# Mutating a nanobody against a LytTr domain protein

The target is a LytTr DNA-binding domain-containing protein from Lachnospira.

Target sequence: MTIQDIDLSLVEYVEVRGHYLYFISDNLEHKIRGSLRQNYEVLENKEFLKVNKSTMVNKNHVVDTRKISRYLYLKSGKCIEISRRKLKIID

Starting nanobody sequence: QVQLQESGGGLVQAGGSLRLSCTTSGLISGLEQISWFRQAPGEEREFVGAIRYSDGDTDYADSVKGRFTISRDNAKNTFYLQMNSLKTEDTAVYYCAAIIRDPRFPGVGNLYWGQGTQVTVSS

Structure prediction before any mutation:
Amino acid sequence: MTIQDIDLSLVEYVEVRGHYLYFISDNLEHKIRGSLRQNYEVLENKEFLKVNKSTMVNKNHVVDTRKISRYLYLKSGKCIEISRRKLKIID
Amino acid sequence: QVQLQESGGGLVQAGGSLRLSCTTSGLISGLEQISWFRQAPGEEREFVGAIRYSDGDTDYADSVKGRFTISRDNAKNTFYLQMNSLKTEDTAVYYCAAIIRDPRFPGVGNLYWGQGTQVTVSS
């Protein structure tokens, strides 16, 4: 399985752990060997934002966080820790 | 795994004060943050404030800053929302919510909700 086999529009976030990327949504999980660096341009072109060293978030799955928060809130009920500086960029 | 129980809601006159409690039970390993949200009829649920579990640092929505204070009692796993100088626009169902660190992905949290407690501020 490669990243081209994954429907990225359904993915809420990508998390690196060890030598693997985990593509996570409420109803699915895909795992490929690789790094965020190797896949950065594909993910960025699909509107993913790198929010820390291990996590990229699909901006299309973020709920409105205009109120002050330390977390991005995703439609599935997951939360991703983010700095206030990065939070301002996500508009 | 974690259970959240709000209490302390009720009817109060404008200008008055009320303290809400959120008691946590069950598995609280990995608790990152307790938050308070509120939802008025016909409105979306809105952020009120939060307290970070590790150091007690607090953050508040602009609409309540200076009037509401979040605190905790670590001995009893209870978190408080002290609401002062209440206004009729503060009328809502108030929810506490917990962010529990995902065991597989440390930067990811899972959000758990209490059942809510009604606060009604009359003029």

The structures and binding outcomes described here are all computer predictions, not measurements.

## 1. Q33A+N110Y

In the starting nanobody, the first working design, Gln33 of CDR1 rests against target Tyr71, and Asn110 of CDR3 hydrogen-bonds to target Lys78. The reading on this pair is a probable large loss in predicted affinity. The mutant cannot be placed reliably on the target, so no contacts explain the result and neither mutation can be singled out. Both are dropped.

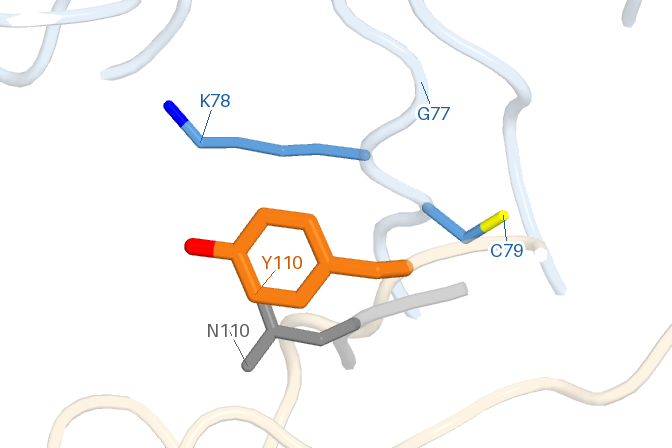
N110Y beside target Gly77, Lys78 and Cys79, with the old side chain gray, the new one orange and target residues blue. Throughout, dashed lines are the polar contacts of just the one model drawn; some don't hold up in repeat predictions, and the text doesn't count them.

## 2. E32W

Glu32 in CDR1 only grazes target Tyr71. Compared with the working design, the mutant has similar predicted affinity. Trp32 lies against Tyr71, but binder Asp59 loses its salt bridge to target Arg84, and binder Val108 leaves target Ile80. The changes may offset one another, and the working design stands.

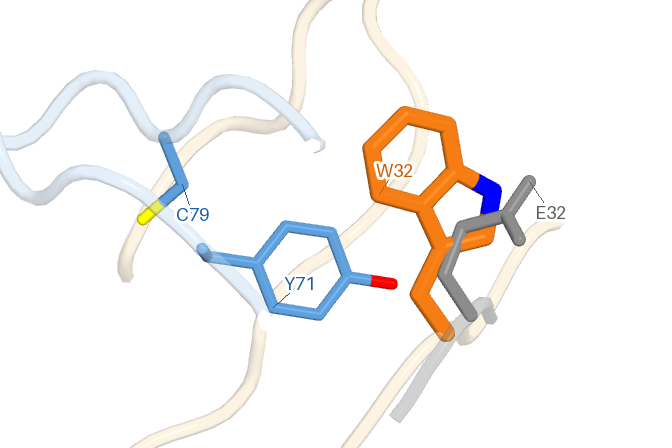
E32W with target Tyr71 and Cys79.

## 3. L111P

Leu111 in CDR3 touches target Tyr73 and Cys79, and its backbone hydrogen-bonds to that of target Gly77. Introduce proline, and the result is a decline in predicted binding. Pro111 contacts Gly77 and Cys79 but gives up Tyr73 and the hydrogen bond. Proline has no amide hydrogen to donate, and in this setting nothing appears to compensate. Leucine stays.

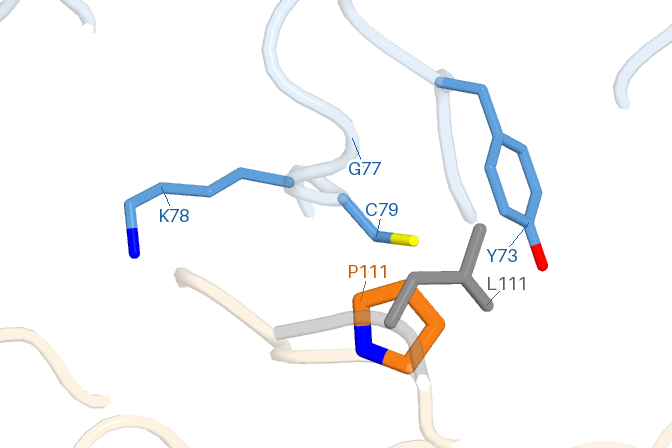
L111P with target Tyr73, Gly77, Lys78 and Cys79.

## 4. D57E+R104K

Asp57 in CDR2 forms a salt bridge with target Arg70. Arg104 in CDR3 forms one with target Glu29, while its backbone hydrogen-bonds to target Arg17, a nearby like charge. The predicted call is that the pair reduces binding. Glu57 switches to target Arg84; Lys104 keeps the bonds arginine made and meets target Tyr22. Either leaving Arg70 or losing arginine's broad guanidinium group could be the cost. Neither mutation is kept.

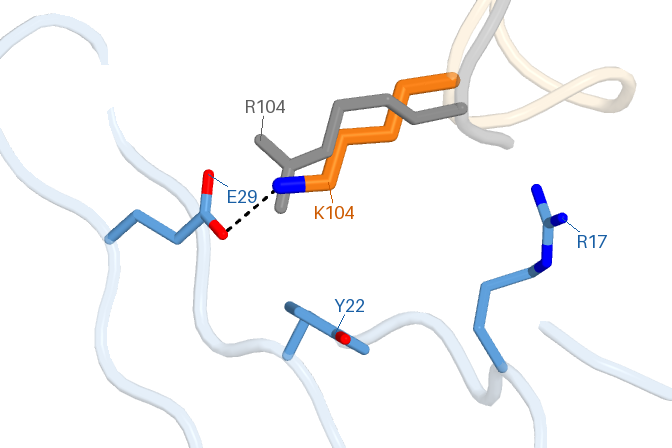
R104K with target Arg17, Tyr22 and Glu29.

## 5. F105Y

Phe105 in CDR3 nestles among target Glu15, Arg17, Tyr22 and Ile24. The prediction for tyrosine reads as a probable loss in affinity. Tyr105 hydrogen-bonds to target Glu29 but leaves Glu15 and Tyr22, and the salt bridges of binder Asp59 and Asp102 disappear. Satisfying the added hydroxyl may pull the ring from its seat. Phenylalanine is retained.

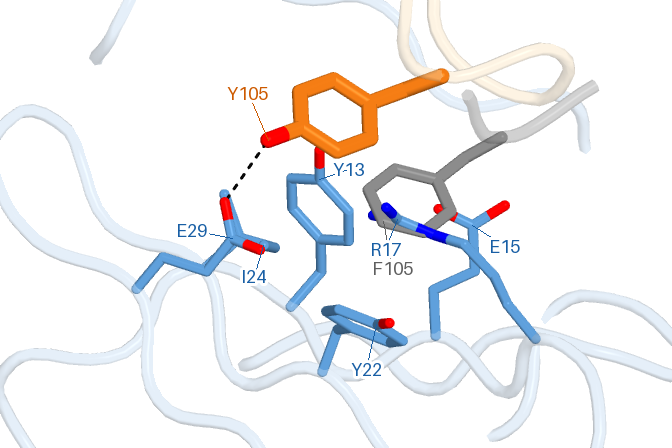
F105Y with target Tyr13, Glu15, Arg17, Tyr22, Ile24 and Glu29.

## 6. I99E

Ile99 in CDR3 sits against target Tyr71 and Cys79. With glutamate, computed affinity is lower than in the working design. Glu99 keeps Cys79, pairs with target Arg66 and hydrogen-bonds to target Tyr73. However, both it and binder Gln33 lose Tyr71, and binder Asp57 loses its salt bridge. The new polar bonds probably do not repay stripping water from a charge at a largely nonpolar site. The mutation is set aside.

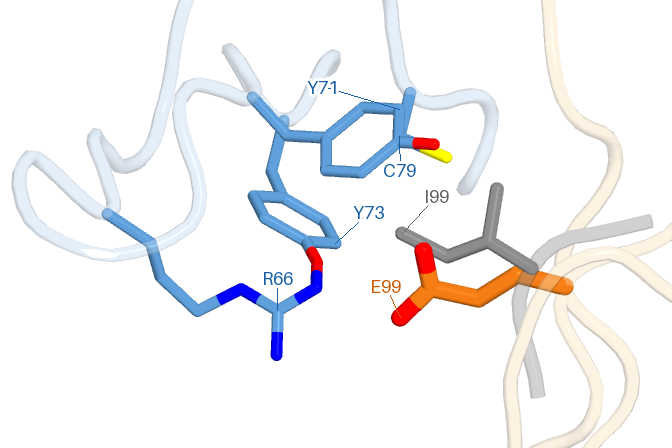
I99E with target Arg66, Tyr71, Tyr73 and Cys79.

## 7. R52F+D59S+N110R

In CDR2, Arg52 lies near the like charge of target Arg70, and Asp59 pairs with target Arg84; in CDR3, Asn110 bonds to target Lys78. Make all three mutations, and what follows is a steep decline in predicted binding. No dependable arrangement of the complex emerges, so the cause is unresolved. Replacing Asn110 is a feature shared with mutant 1, which is suggestive, but neither mutant isolates it. The working design is unchanged.

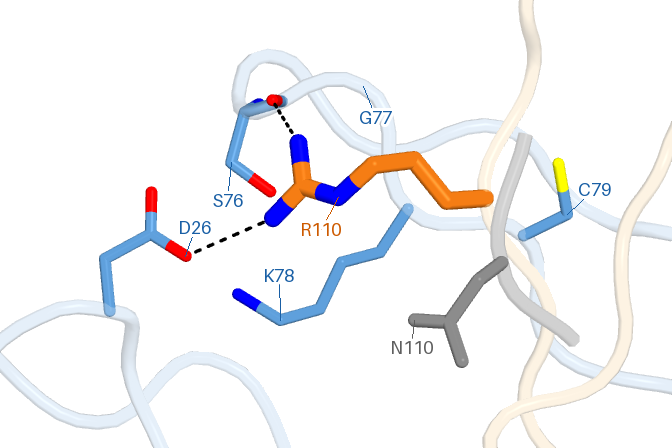
N110R with target Asp26, Ser76, Gly77, Lys78 and Cys79.

## 8. D59E

This mutation lengthens CDR2 Asp59, the partner of target Arg84, by one methylene. The predicted call is that it does little to binding. Glu59 rests on target Ser69 and makes no salt bridge, suggesting that the link to Arg84 contributes little, as is common for ion pairs exposed to water. Glutamate is not adopted.

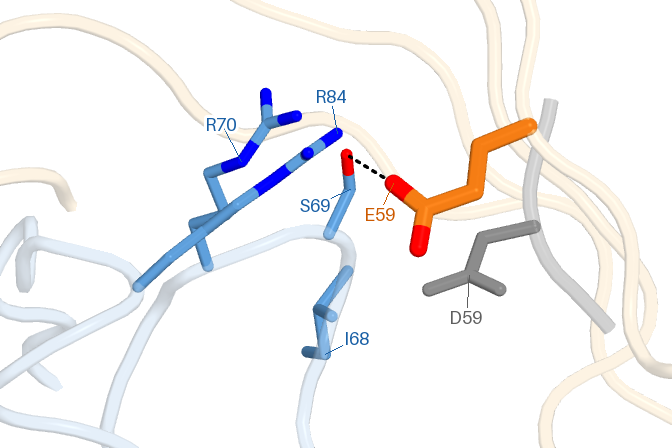
D59E with target Ile68, Ser69, Arg70 and Arg84.

## 9. G107N+G109P+L111S

Gly107, Gly109 and Leu111 of CDR3 pair backbone to backbone with target Glu81, Cys79 and Gly77, respectively, along a strand. The computed reading is a probable loss in affinity. The nanobody docks differently: Asn107 has no lasting contact, Pro109 touches target Tyr71 and Cys79, and Ser111 touches Cys79 and bonds to the Gly77 backbone. Disrupted strand pairing is a plausible cause, though each mutation's share is unknown. None is carried forward.

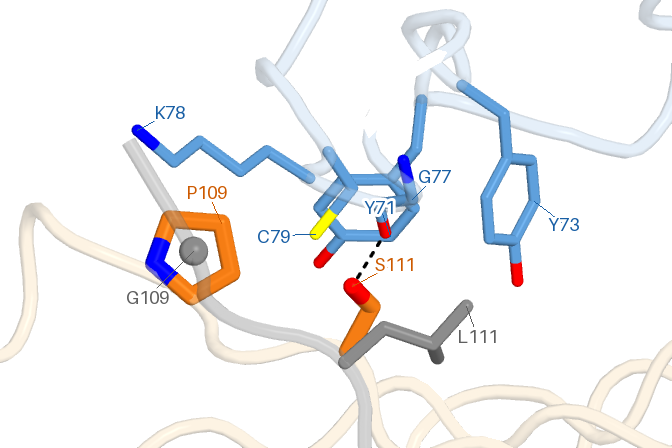
L111S and G109P with target Tyr71, Tyr73, Gly77, Lys78 and Cys79.

## 10. S35G+I99M

Ser35 in CDR1 makes no consistent contact with the target, whereas Ile99 in CDR3 covers target Tyr71 and Cys79. Relative to the working design, predicted affinity is lower. Gly35 remains out of contact, Met99 holds only Tyr71, and binder Asp57 and Asp59 lose their salt bridges. Flexible methionine may fit less well than branched isoleucine, or glycine may loosen the scaffold. Both are discarded.

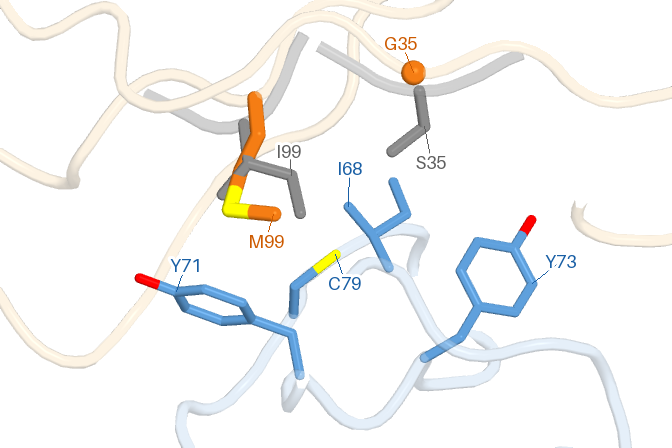
I99M and S35G with target Ile68, Tyr71, Tyr73 and Cys79.

## 11. R104D

Arg104 in CDR3 is attracted by target Glu29 yet lies close to the positive target Arg17. Reverse its charge, and the result is a decline in modelled binding. Asp104 preserves the backbone bond to Arg17 but loses Glu29, and binder Asp59 parts from target Arg84. Attraction to Glu29 seems to matter more than repulsion from Arg17, and arginine stays.

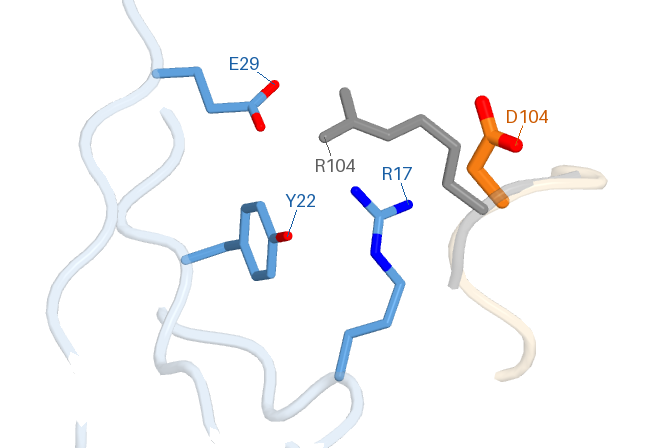
R104D with target Arg17, Tyr22 and Glu29.

## 12. E32L+G107H+L111P

Glu32 in CDR1 brushes target Tyr71. In CDR3, Gly107 bonds to the backbone of target Glu81, and Leu111 engages target Tyr73, Gly77 and Cys79. The predicted call is that this combination enhances binding, and it becomes the working design.

His107 keeps the backbone bond, adds further hydrogen bonding to Glu81, and lies against both Glu81 and target Asn52. Leu32 still hardly reaches Tyr71, and Pro111 rests on target Gly77 and Lys78. The nanobody shifts, bringing its Gln33, Phe37 and Glu44 to target Tyr73, Gly77 and Lys75, respectively, while its Arg52 and Asp57 leave target Arg70.

Histidine offers a ring and polar atoms where glycine has no side chain, but the gain can be assigned only to the set. L111P is unfavorable alone, so its cost is apparently outweighed or removed in this setting.

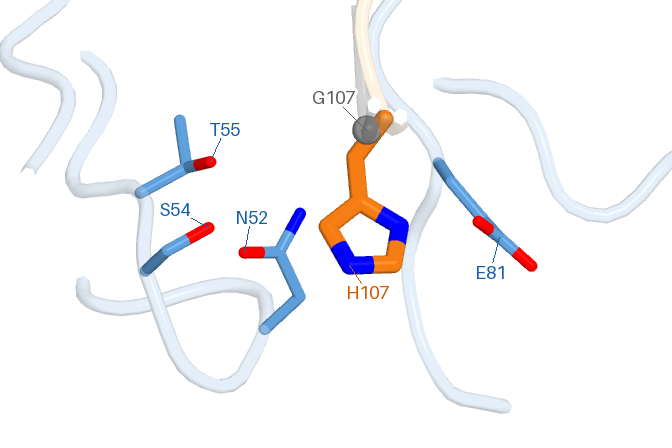
G107H with target Asn52, Ser54, Thr55 and Glu81.

## 13. L32W+D59L

Leu32 in CDR1 skims target Tyr71, and Asp59 in CDR2 now touches and hydrogen-bonds to target Ser69. The reading here is a probable gain in predicted affinity, and both mutations are carried forward.

Trp32 spreads across target Tyr71, Cys79, Ile80 and Glu81, while Leu59 meets target Thr65, Lys67 and Tyr71. Binder Gln33 regains Tyr71, and binder Arg101 pairs with Glu81. Broader nonpolar burial is the likely benefit. Tryptophan makes no real difference in mutant 2, so either the shifted geometry gives it a better seat or Leu59 supplies much of the gain.

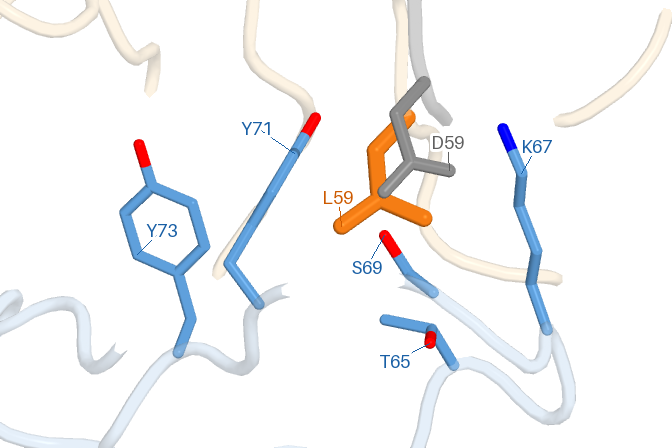
D59L with target Thr65, Lys67, Ser69, Tyr71 and Tyr73.

## 14. R52N

Arg52 in CDR2 now makes only glancing contact with target Tyr71. Against the working design, the mutant's predicted affinity is higher, and it takes over that role. The binder's new Asn52 hydrogen-bonds to Tyr71. Farther off, binder His107 regains contact with target Asn52, and binder Arg104 trades its backbone bond to target Arg17 for packing. A short, neutral amide probably suits the tyrosine, and its neighbor Arg70, better than a long cation does.

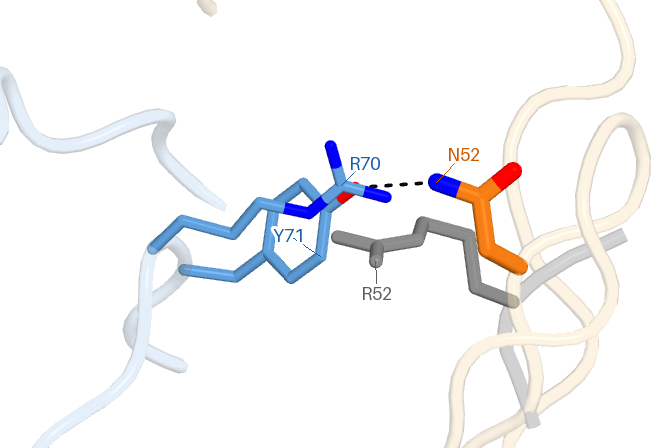
R52N with target Arg70 and Tyr71.

## 15. G109L

Gly109 in CDR3 holds target Cys79 through a hydrogen bond between backbones. Introduce leucine, and what follows is a sharp decline in predicted binding. Leu109 keeps that bond and touches target Tyr71 and Cys79, but binder Trp32 loses target Ile80 and Glu81, and binder Gln33 loses Tyr71. The added bulk seems to compete for space that CDR1 uses well. Glycine is retained.

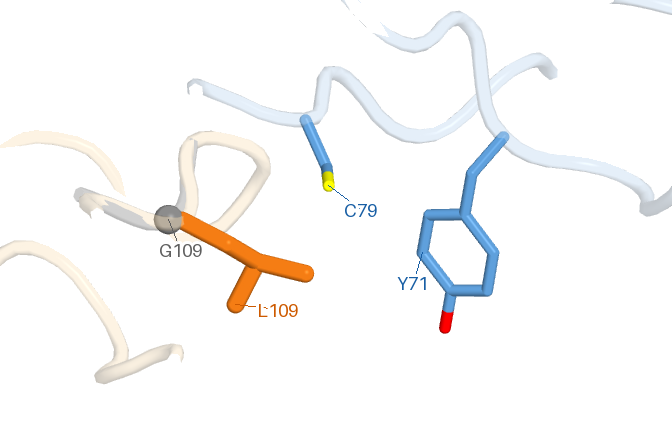
G109L with target Tyr71 and Cys79.

## 16. S35G+L59R

Ser35 in CDR1 now abuts target Tyr73, and Leu59 in CDR2 lies against target Lys67, Ser69 and Tyr73. The predicted call is that the pair reduces binding. Arg59 reaches target Ile68, Ser69, Tyr71 and Tyr73, hydrogen-bonding to the last, but binder Gly35 and Phe37 both lose Tyr73. Thinner packing around that ring, or a positive charge near Lys67, could be responsible. Neither mutation is kept.

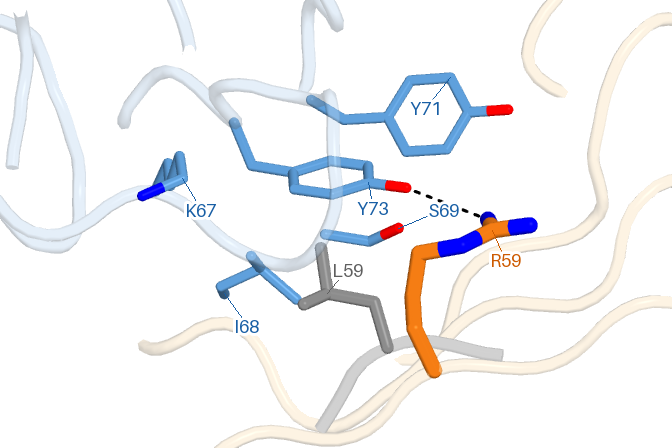
L59R with target Lys67, Ile68, Ser69, Tyr71 and Tyr73.

## 17. P111V

Pro111 in CDR3 sits on target Gly77 and Lys78. The prediction for valine reads as a probable large loss in affinity. Val111 restores the backbone bond to Gly77 and adds target Tyr73 and Cys79, so its own contacts do not explain the fall. The nanobody moves, however: its Trp32 loses target Cys79 and Ile80, and its Gln33 no longer bonds to Tyr73. Proline, which stays, may support the orientation on which those contacts depend.

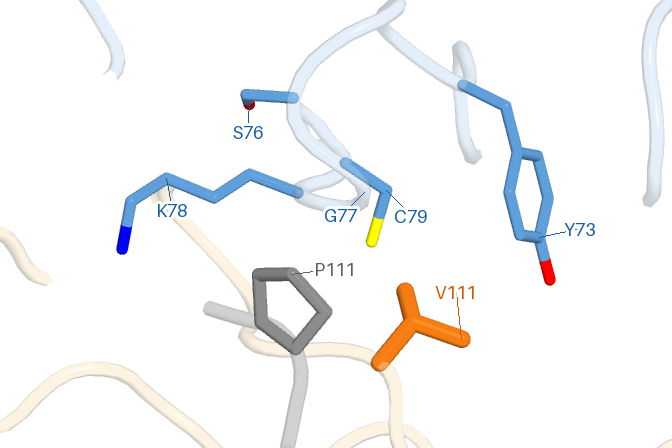
P111V with target Tyr73, Ser76, Gly77, Lys78 and Cys79.

## The resulting design

The best design overall is mutant 14, which differs from the starting nanobody by E32W+R52N+D59L+G107H+L111P. It is predicted to bind far better than the start, with a confidently modelled interface.

Final sequence: QVQLQESGGGLVQAGGSLRLSCTTSGLISGLWQISWFRQAPGEEREFVGAINYSDGDTLYADSVKGRFTISRDNAKNTFYLQMNSLKTEDTAVYYCAAIIRDPRFPHVGNPYWGQGTQVTVSS

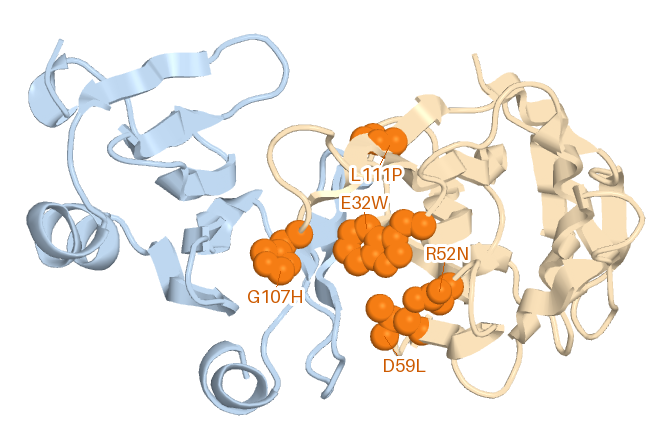
The final complex, with the target pale blue, the binder pale orange and side chains that differ from the start as orange spheres.

## What this target wants from a binder

The predictions favor a CDR3 that runs along the target strand from Gly77 to Glu81. Binder position 109 is best left as glycine, which bonds through its backbone without crowding its neighbors. Binder His107 adds side-chain contacts along this strand, and binder Pro111 is favored only in company with the other mutations. Earlier in the loop, the predictions prefer Arg104 opposite target Glu29, and the unsubstituted ring of Phe105 against target Tyr22 and Ile24.

They also favor mostly uncharged packing around target Tyr71 and Tyr73. On the binder, that means a large aromatic at 32, a short hydrogen-bonding amide at 52, and aliphatic side chains at 59 and 99, supported by Gln33, Ser35 and the framework residues Phe37 and Phe47.

Disfavored in the binder are acids at 99 or 104, a hydroxyl on the ring at 105, bulk at 109, and valine in place of Pro111. Replacing Ser35 or Asn110 also looks risky, although both are changed only in combinations. Throughout, an extra local contact is a poor guide to predicted binding when it comes at the expense of contacts elsewhere.